Scientist: One glutamate on a helix of the target, a DUF6894 domain-containing protein from Microvirga, meets several residues of our starting nanobody at once.

The target is MPRFYFDVRDGAKFMPDDAGVELDSLEAAQRVAAEAAAEAAAKIGQDCLLQDDAQDVRVEVRNEHRQRVLTVTVSLEIHRVEPPPCA

The starting nanobody is QVQLVESGGGLVQAGGSLRLSCAASESISSFAVMGWFRQAPGPEREFVATIFIRSGSAYYRNSVKGRFTISRDNAKNTVYLQMNNMKPEDTAVYYCAAGDFFIFSSESGFDYWGQGTQVTVSS

Predicted structure:
Amino acid sequence: MPRFYFDVRDGAKFMPDDAGVELDSLEAAQRVAAEAAAEAAAKIGQDCLLQDDAQDVRVEVRNEHRQRVLTVTVSLEIHRVEPPPCA
Amino acid sequence: QVQLVESGGGLVQAGGSLRLSCAASESISSFAVMGWFRQAPGPEREFVATIFIRSGSAYYRNSVKGRFTISRDNAKNTVYLQMNNMKPEDTAVYYCAAGDFFIFSSESGFDYWGQGTQVTVSS
């Protein structure tokens, strides 16, 4: 069963996965990575940890040869929209 | 200071069941992940099961899939490991762990650890 490694980047913080987890397929690894990225992004929003008006969370998946095979990114950004001036 | 306290360890016959509990000294919703690791004789703790606290999604070591279930009770600040159909190779010290970030299978991703509870499965 192939082993995949899920490294997490959150702004300046990087947390490499040294152990990995055995999963049936790359599709299973994609689902895990997407959930981990979404959970990290939700925690940033919940804890009000946005450093600027934008922040990325990335989960980088490596295969059992430690080669990067996919990346999931969730971006949080604040866009303040001003009404157009009256004509 | 975060404290995690395991309970429910002990001796069980092969094929039997045991439920571990991990009580946290603060709300578990402050963590991203919680999980269980185990250490038989050897240098490293081995991943057993992990749960994302917000969603409740759970992930398991392949050798325990279908036999072990991790769950959480946010109201009680407690995570459980239900271990069914236990085997002699499940014998280990089981550790509860919690982390602020999402490395759910590597012990380096967990910031807080319990004291461990011995689980022994006799044949």
């Amino acid at each position: 069963m192939p082993r995949f490694y899920f490294d997490v980047r959150d702004g300046a913080k990087f947390m490499p996965d040294d152990a990995g987890v055995e999963l049936d397929s790359l599709e299973a690894a994609q689902r895990v990575a997407a959930e981990a990225a979404a959970e990290a992004a939700a925690k940033i929003g919940q804890d009000c940890l946005l450093q600027d008006d934008a922040q990325d969370v990335r989960v980088e998946v490596r295969n059992e040869h430690r080669q990067r095979v996919l990346t999931v990114t969730v971006s949080l950004e604040i866009h303040r929209v001003e009404p157009p001036p009256c004509a | 200071q975060v404290q995690l306290v395991e309970s429910g360890g002990g001796l069980v016959q092969a094929g039997g069941s045991l439920r571990l509990s991990c009580a946290a000294s603060e709300s578990i919703s402050s963590f991203a992940v919680m999980g269980w690791f185990r250490q038989a004789p050897g240098p490293e703790r081995e991943f057993v099961a992990t749960i994302f606290i917000r969603s409740g999604s759970a992930y398991y070591r392949n050798s325990v899939k279908g036999r072990f279930t991790i769950s959480r009770d946010n109201a009680k600040n407690t995570v459980y490991l239900q271990m069914n159909n236990m085997k002699p190779e499940d014998t280990a010290v089981y550790y509860c762990a919690a982390g602020d970030f999402f490395i759910f299978s590597s012990e380096s991703g967990f910031d807080y650890w319990g004291q461990g509870t011995q689980v022994t499965v006799s044949s």

How do they fit together?

Colleague: The structures and binding effects here all come from computation rather than measurement. That glutamate is E39, and the binder's CDR2 lies against it and the neighboring E35. CDR3 reaches from this helix to the target's strand residues F6 and M15 and the loop that follows.

Scientist: Does the binder bind the target better with F104D+S105N, in CDR3?

Colleague: No, it is predicted to bind worse. F104 rests on the target's F6, V21 and V32, while S105 only grazes the loop. The variant has no reliable pose. A charge in that hydrophobic patch is the likely problem, though the two mutations aren't separated.

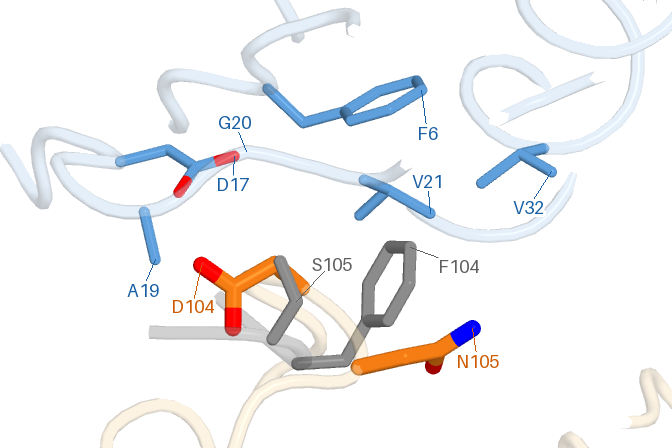
F104D+S105N near the target's F6, V21 and V32, with old side chains gray, new ones orange and target residues blue. Dashes in these pictures mark polar contacts in a single prediction; the description keeps to bonds found in a majority of the models.

Scientist: Consider S108R+G109Y, further along CDR3. Does it raise, lower or preserve binding?

Colleague: It raises predicted binding, and this becomes the working design. S108 and G109 hardly engage the target. R108 forms a salt bridge with its D18, while Y109 lies against M15 and P16 and hydrogen-bonds to the P16 backbone. Either or both could explain the gain.

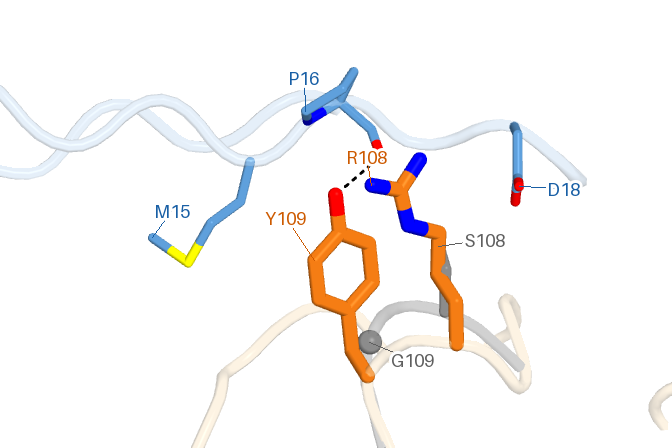
S108R+G109Y beside the target's M15, P16 and D18.

Scientist: Which way does F102I shift affinity?

Colleague: Upward, by prediction, so we keep it. In CDR3, F102 lies along the target's E39, A40 and K43. Isoleucine gives up K43 but reaches V8 and A36, suggesting that a compact, branched side chain fits better between helix and strand.

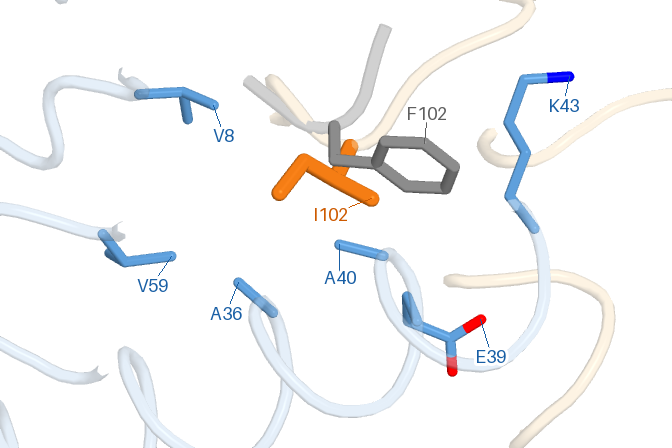
F102I with the target's V8, A36, E39, A40 and K43.

Scientist: Is binding better with F52L, in CDR2?

Colleague: No, it comes out far worse in the prediction. F52 sits against the target's A36 and E39, whereas leucine only brushes the helix. Being hydrophobic is apparently not enough here, and the ring's broad face may be needed.

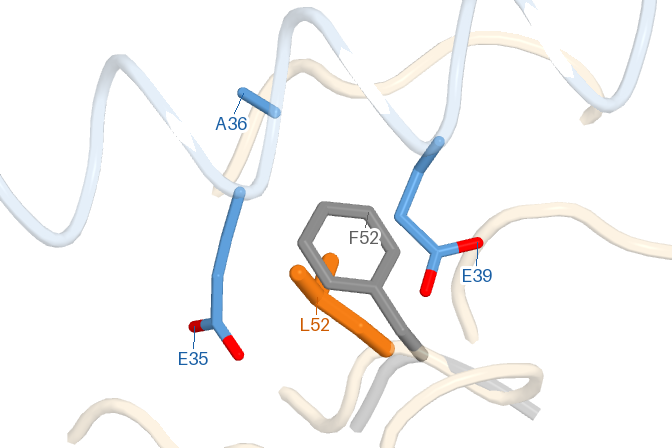
F52L facing the target's E35, A36 and E39.

Scientist: Take I103Y+R108K, in CDR3. Is binding raised, lowered or preserved?

Colleague: Sharply lowered, as modelled. K108 keeps the salt bridge to the target's D18. Residue 103 leaves V8 for M15, P16 and D17, adding hydrogen bonds to their loop's backbone, while the binder's S106 loses its bond to D18. Tyrosine may be too bulky, but it isn't tested alone.

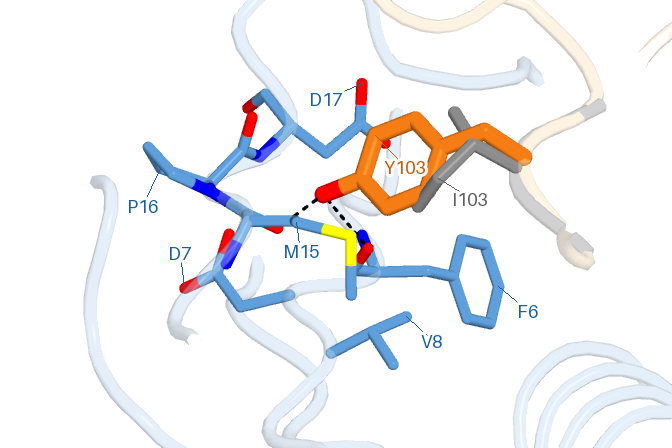
I103Y among the target's V8, M15, P16 and D17.

Scientist: Where does S106M, also in CDR3, move affinity?

Colleague: Predicted affinity falls steeply. Serine hydrogen-bonds to the target's D18. Methionine spreads over D17, D18 and A19 without that bond, and the binder's F104 loses touch with F6. This acidic loop seems to suit a small polar partner.

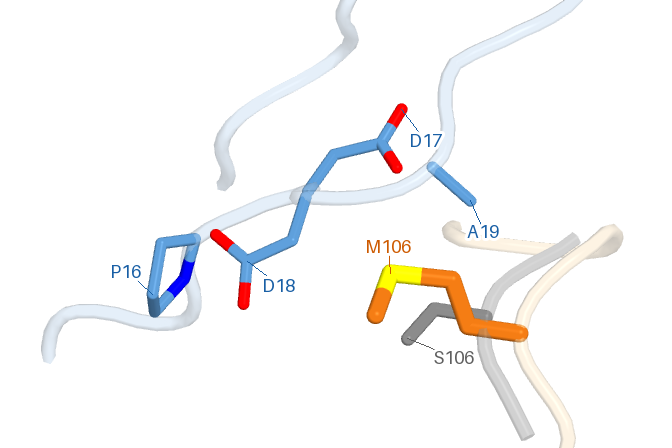
S106M against the target's D17, D18 and A19.

Scientist: Does S29L, in CDR1, improve binding?

Colleague: Yes, predicted binding improves, and it joins the working design. S29 has no lasting contact, while L29 hydrogen-bonds through its backbone to the target's Q46. The binder's A32, F52 and I53 also gain helix contacts. Since the new bond doesn't use the side chain, leucine may act by repositioning the loop.

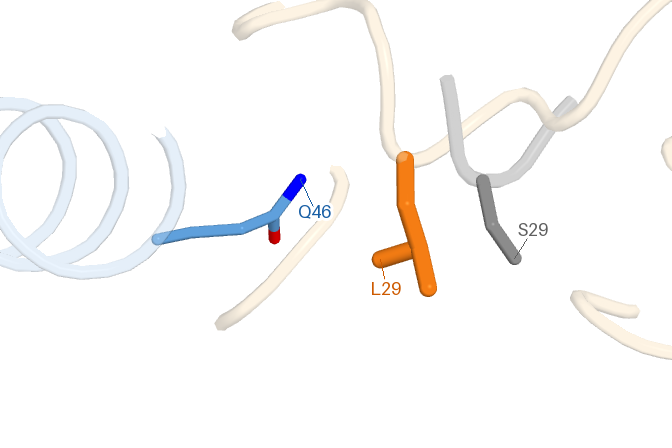
S29L near the target's Q46.

Scientist: Consider S57A, in CDR2. What happens to binding?

Colleague: It is expected to stay about the same, so we keep serine. Both residues rest against the target's E35, which suggests the hydroxyl adds little.

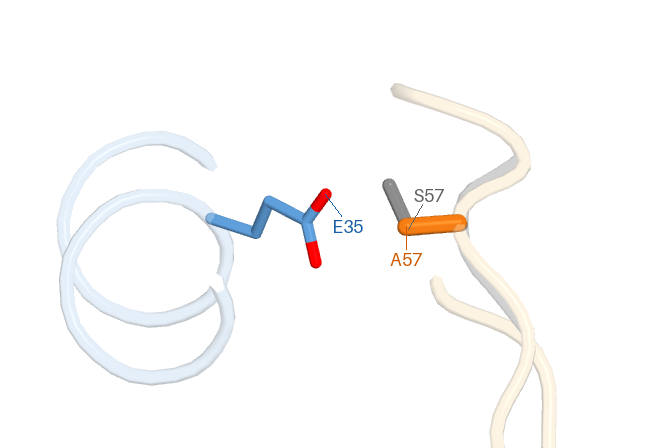
S57A beside the target's E35.

Scientist: In which direction does F52W+Y109E shift affinity?

Colleague: Far downward in the prediction, with no dependable pose. It replaces the F52 ring on the target's E35, A36 and E39, and the Y109 ring on M15 and P16. Tryptophan might crowd the helix, and glutamate might be repelled by the acidic loop. I can't divide the blame.

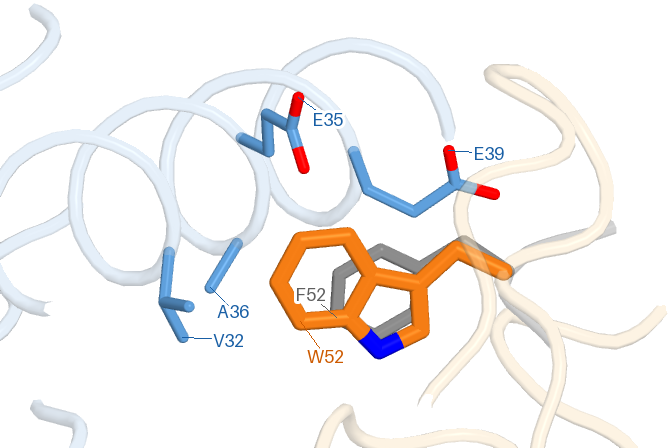
F52W with the target's V32, E35, A36 and E39.

Scientist: Is binding better with L29M+F101L, in CDR1 and CDR3?

Colleague: No, it is predicted to be about the same, and neither is adopted. M29 retains the backbone bond to the target's Q46, and L101 touches M15 as F101 does. Neither contact seems to need the exact side chain.

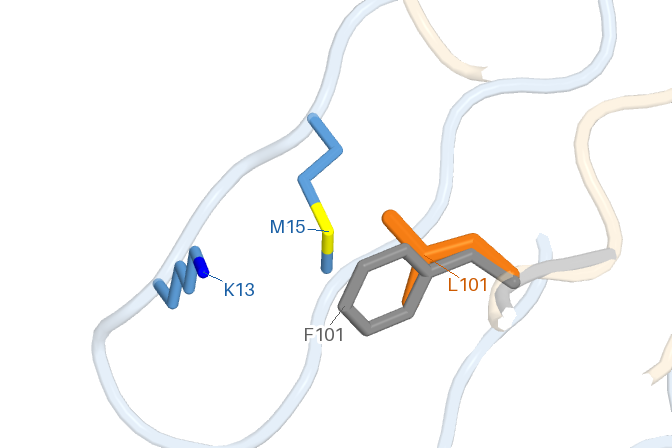
F101L near the target's K13 and M15.

Scientist: Does I53L+I102V, in CDR2 and CDR3, raise, lower or preserve binding?

Colleague: It raises modelled binding, and both go into the working design. Residue 53 still makes its backbone bond to the target's E39, and V102 meets V8, A36, E39 and A40 just as isoleucine does. These contacts explain neither the gain nor which mutation supplies it.

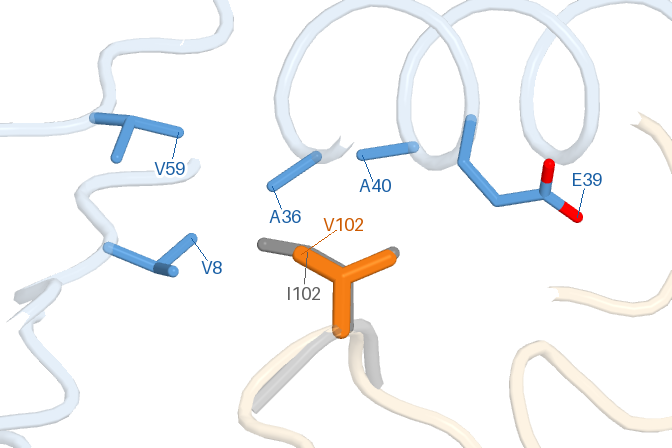
I102V with the target's V8, A36, E39 and A40.

Scientist: Which way does affinity go with S55N, in CDR2?

Colleague: Neither way, by prediction, so serine stays. S55 hydrogen-bonds to the target's E39 through both backbone and side chain. Asparagine does too, and adds a bond to the E35 backbone, but an extra hydrogen bond may only repay the cost of displacing water.

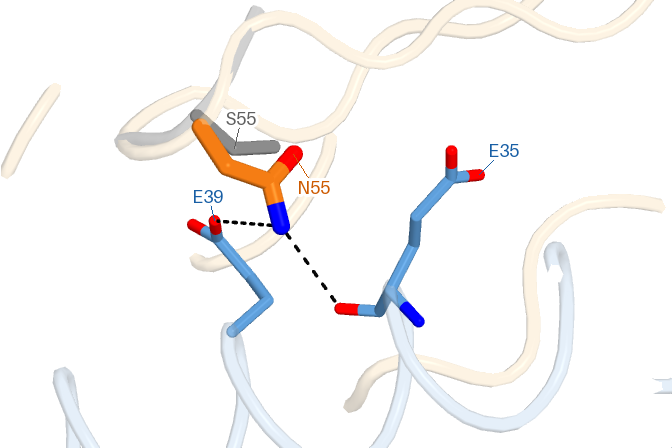
S55N beside the target's E35 and E39.

Scientist: Does the binder do better with I103L?

Colleague: No, predicted binding is worse. Leucine retains isoleucine's contacts with the target's V8, M15 and D17, and adds F6. Elsewhere, though, the binder's A32 leaves K43 and S55 loses its side-chain bond to E39. The different branching may shift how the binder sits.

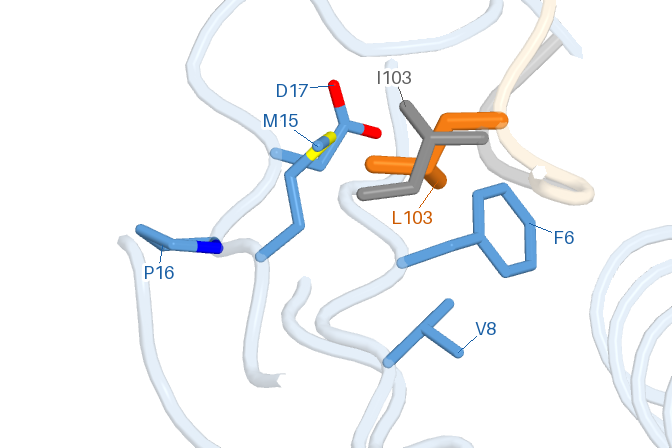
I103L among the target's F6, V8, M15 and D17.

Scientist: Consider R54G, in CDR2. Is binding raised, lowered or preserved?

Colleague: Lowered, according to the prediction. R54 forms a salt bridge with the target's E39, lies along A42 and K43, and hydrogen-bonds to Q46. Glycine retains only the backbone bond to E39, so the arginine's charge and reach probably both help.

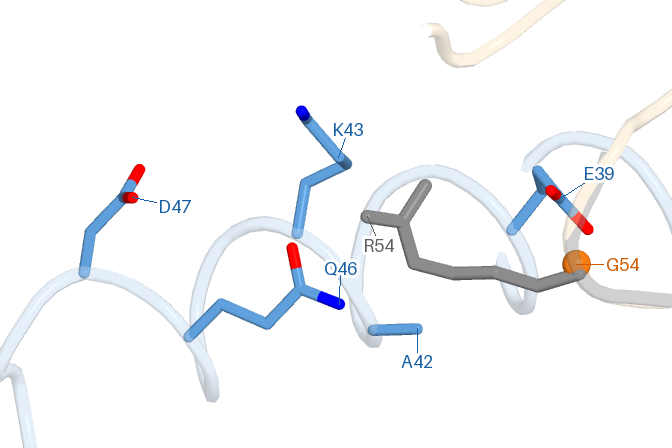
R54G with the target's E39, A42, K43 and Q46.

Scientist: How does F101S+R108K shift affinity?

Colleague: Expected affinity is about unchanged, and the working design stands. S101 still touches the target's M15, and K108 preserves the salt bridge to D18. Lysine's apparent tolerance here points toward tyrosine as the trouble in I103Y+R108K.

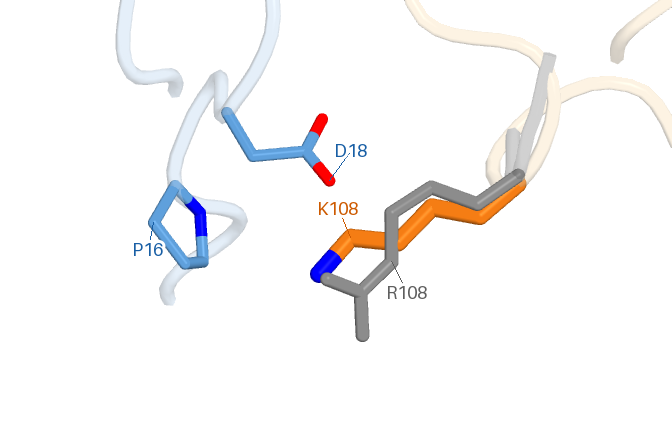
R108K near the target's P16 and D18.

Scientist: Is binding better with F52I+Y59R, on the CDR2 side?

Colleague: No, it is predicted to be far worse. I52 loses phenylalanine's contact with the target's A36. Y59 covers V32 and hydrogen-bonds to E35, while arginine scarcely reaches either, despite its complementary charge. The backbone bonds from L53 and R54 to E39 also disappear. Losing either ring could be responsible.

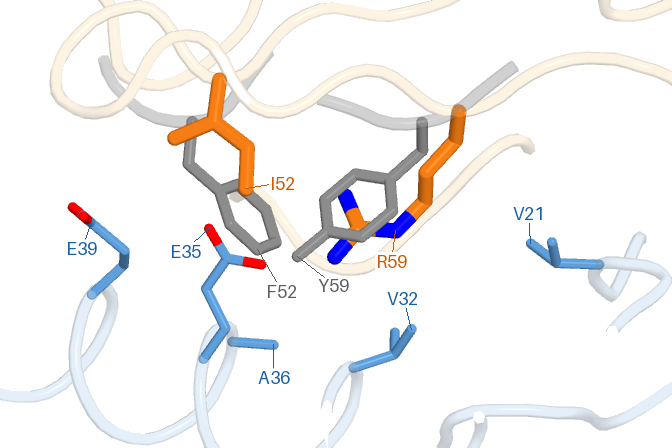
F52I+Y59R facing the target's V32, E35, A36 and E39.

Scientist: What does A32W+S55H, in CDR1 and CDR2, do to binding?

Colleague: It greatly lowers predicted binding. The binder's A32 touches the target's K43, and tryptophan extends onto E39 and A40, while R54 loses its contact with K43. H55 leans on E35 but lacks serine's side-chain bond to E39. Crowding at either position is plausible.

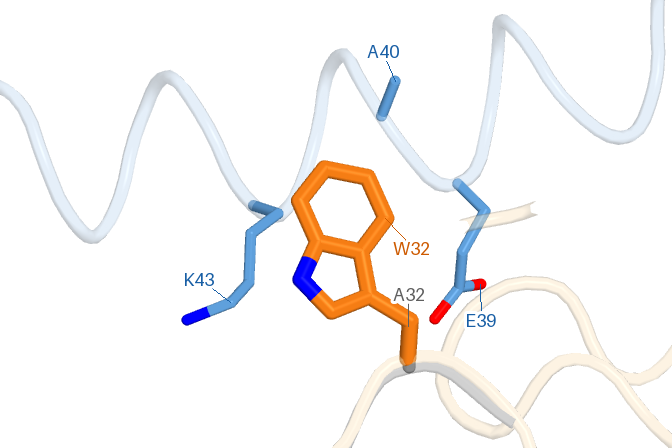
A32W against the target's E39, A40 and K43.

Scientist: Which design is best overall?

Colleague: The one carrying S29L+I53L+F102V+S108R+G109Y. It has a confidently modelled interface and is predicted to bind far better than the start.

Its sequence is QVQLVESGGGLVQAGGSLRLSCAASESILSFAVMGWFRQAPGPEREFVATIFLRSGSAYYRNSVKGRFTISRDNAKNTVYLQMNNMKPEDTAVYYCAAGDFVIFSSERYFDYWGQGTQVTVSS

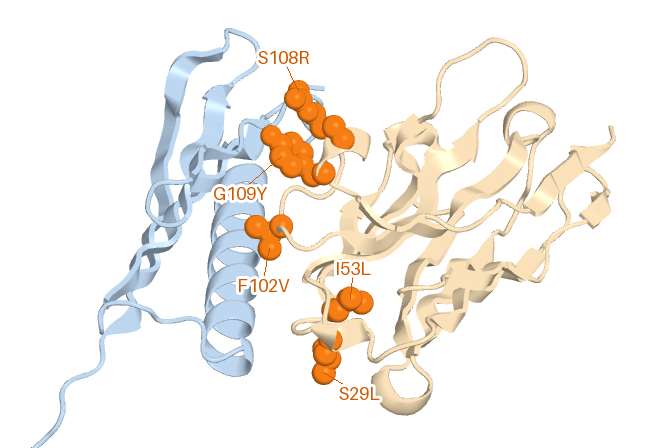
The final complex, with the target pale blue, the binder pale orange and side chains that differ from the start as orange spheres.

Scientist: So what does this target want from a binder?

Colleague: Along the helix, the predictions favor phenylalanine at binder position 52, arginine at 54 and a small polar residue at 55, all meeting the target's E39. They also favor retaining Y59 over V32 and E35. The hydrophobic surface between helix and strands suits valine or isoleucine at binder position 102, isoleucine at 103 and phenylalanine at 104. The target's loop suits serine at 106 and a positive charge at 108, both facing D18, with tyrosine at 109 over M15 and P16.

Leucine or methionine at 29 seems helpful, while 57 and 101 look tolerant. The predictions argue against replacing F52, stripping R54's side chain, or putting leucine at 103 or methionine at 106. Less certainly, since these come from paired mutations, they disfavor acids at 104 and 109 and bulky rings at 32, 55 and 103.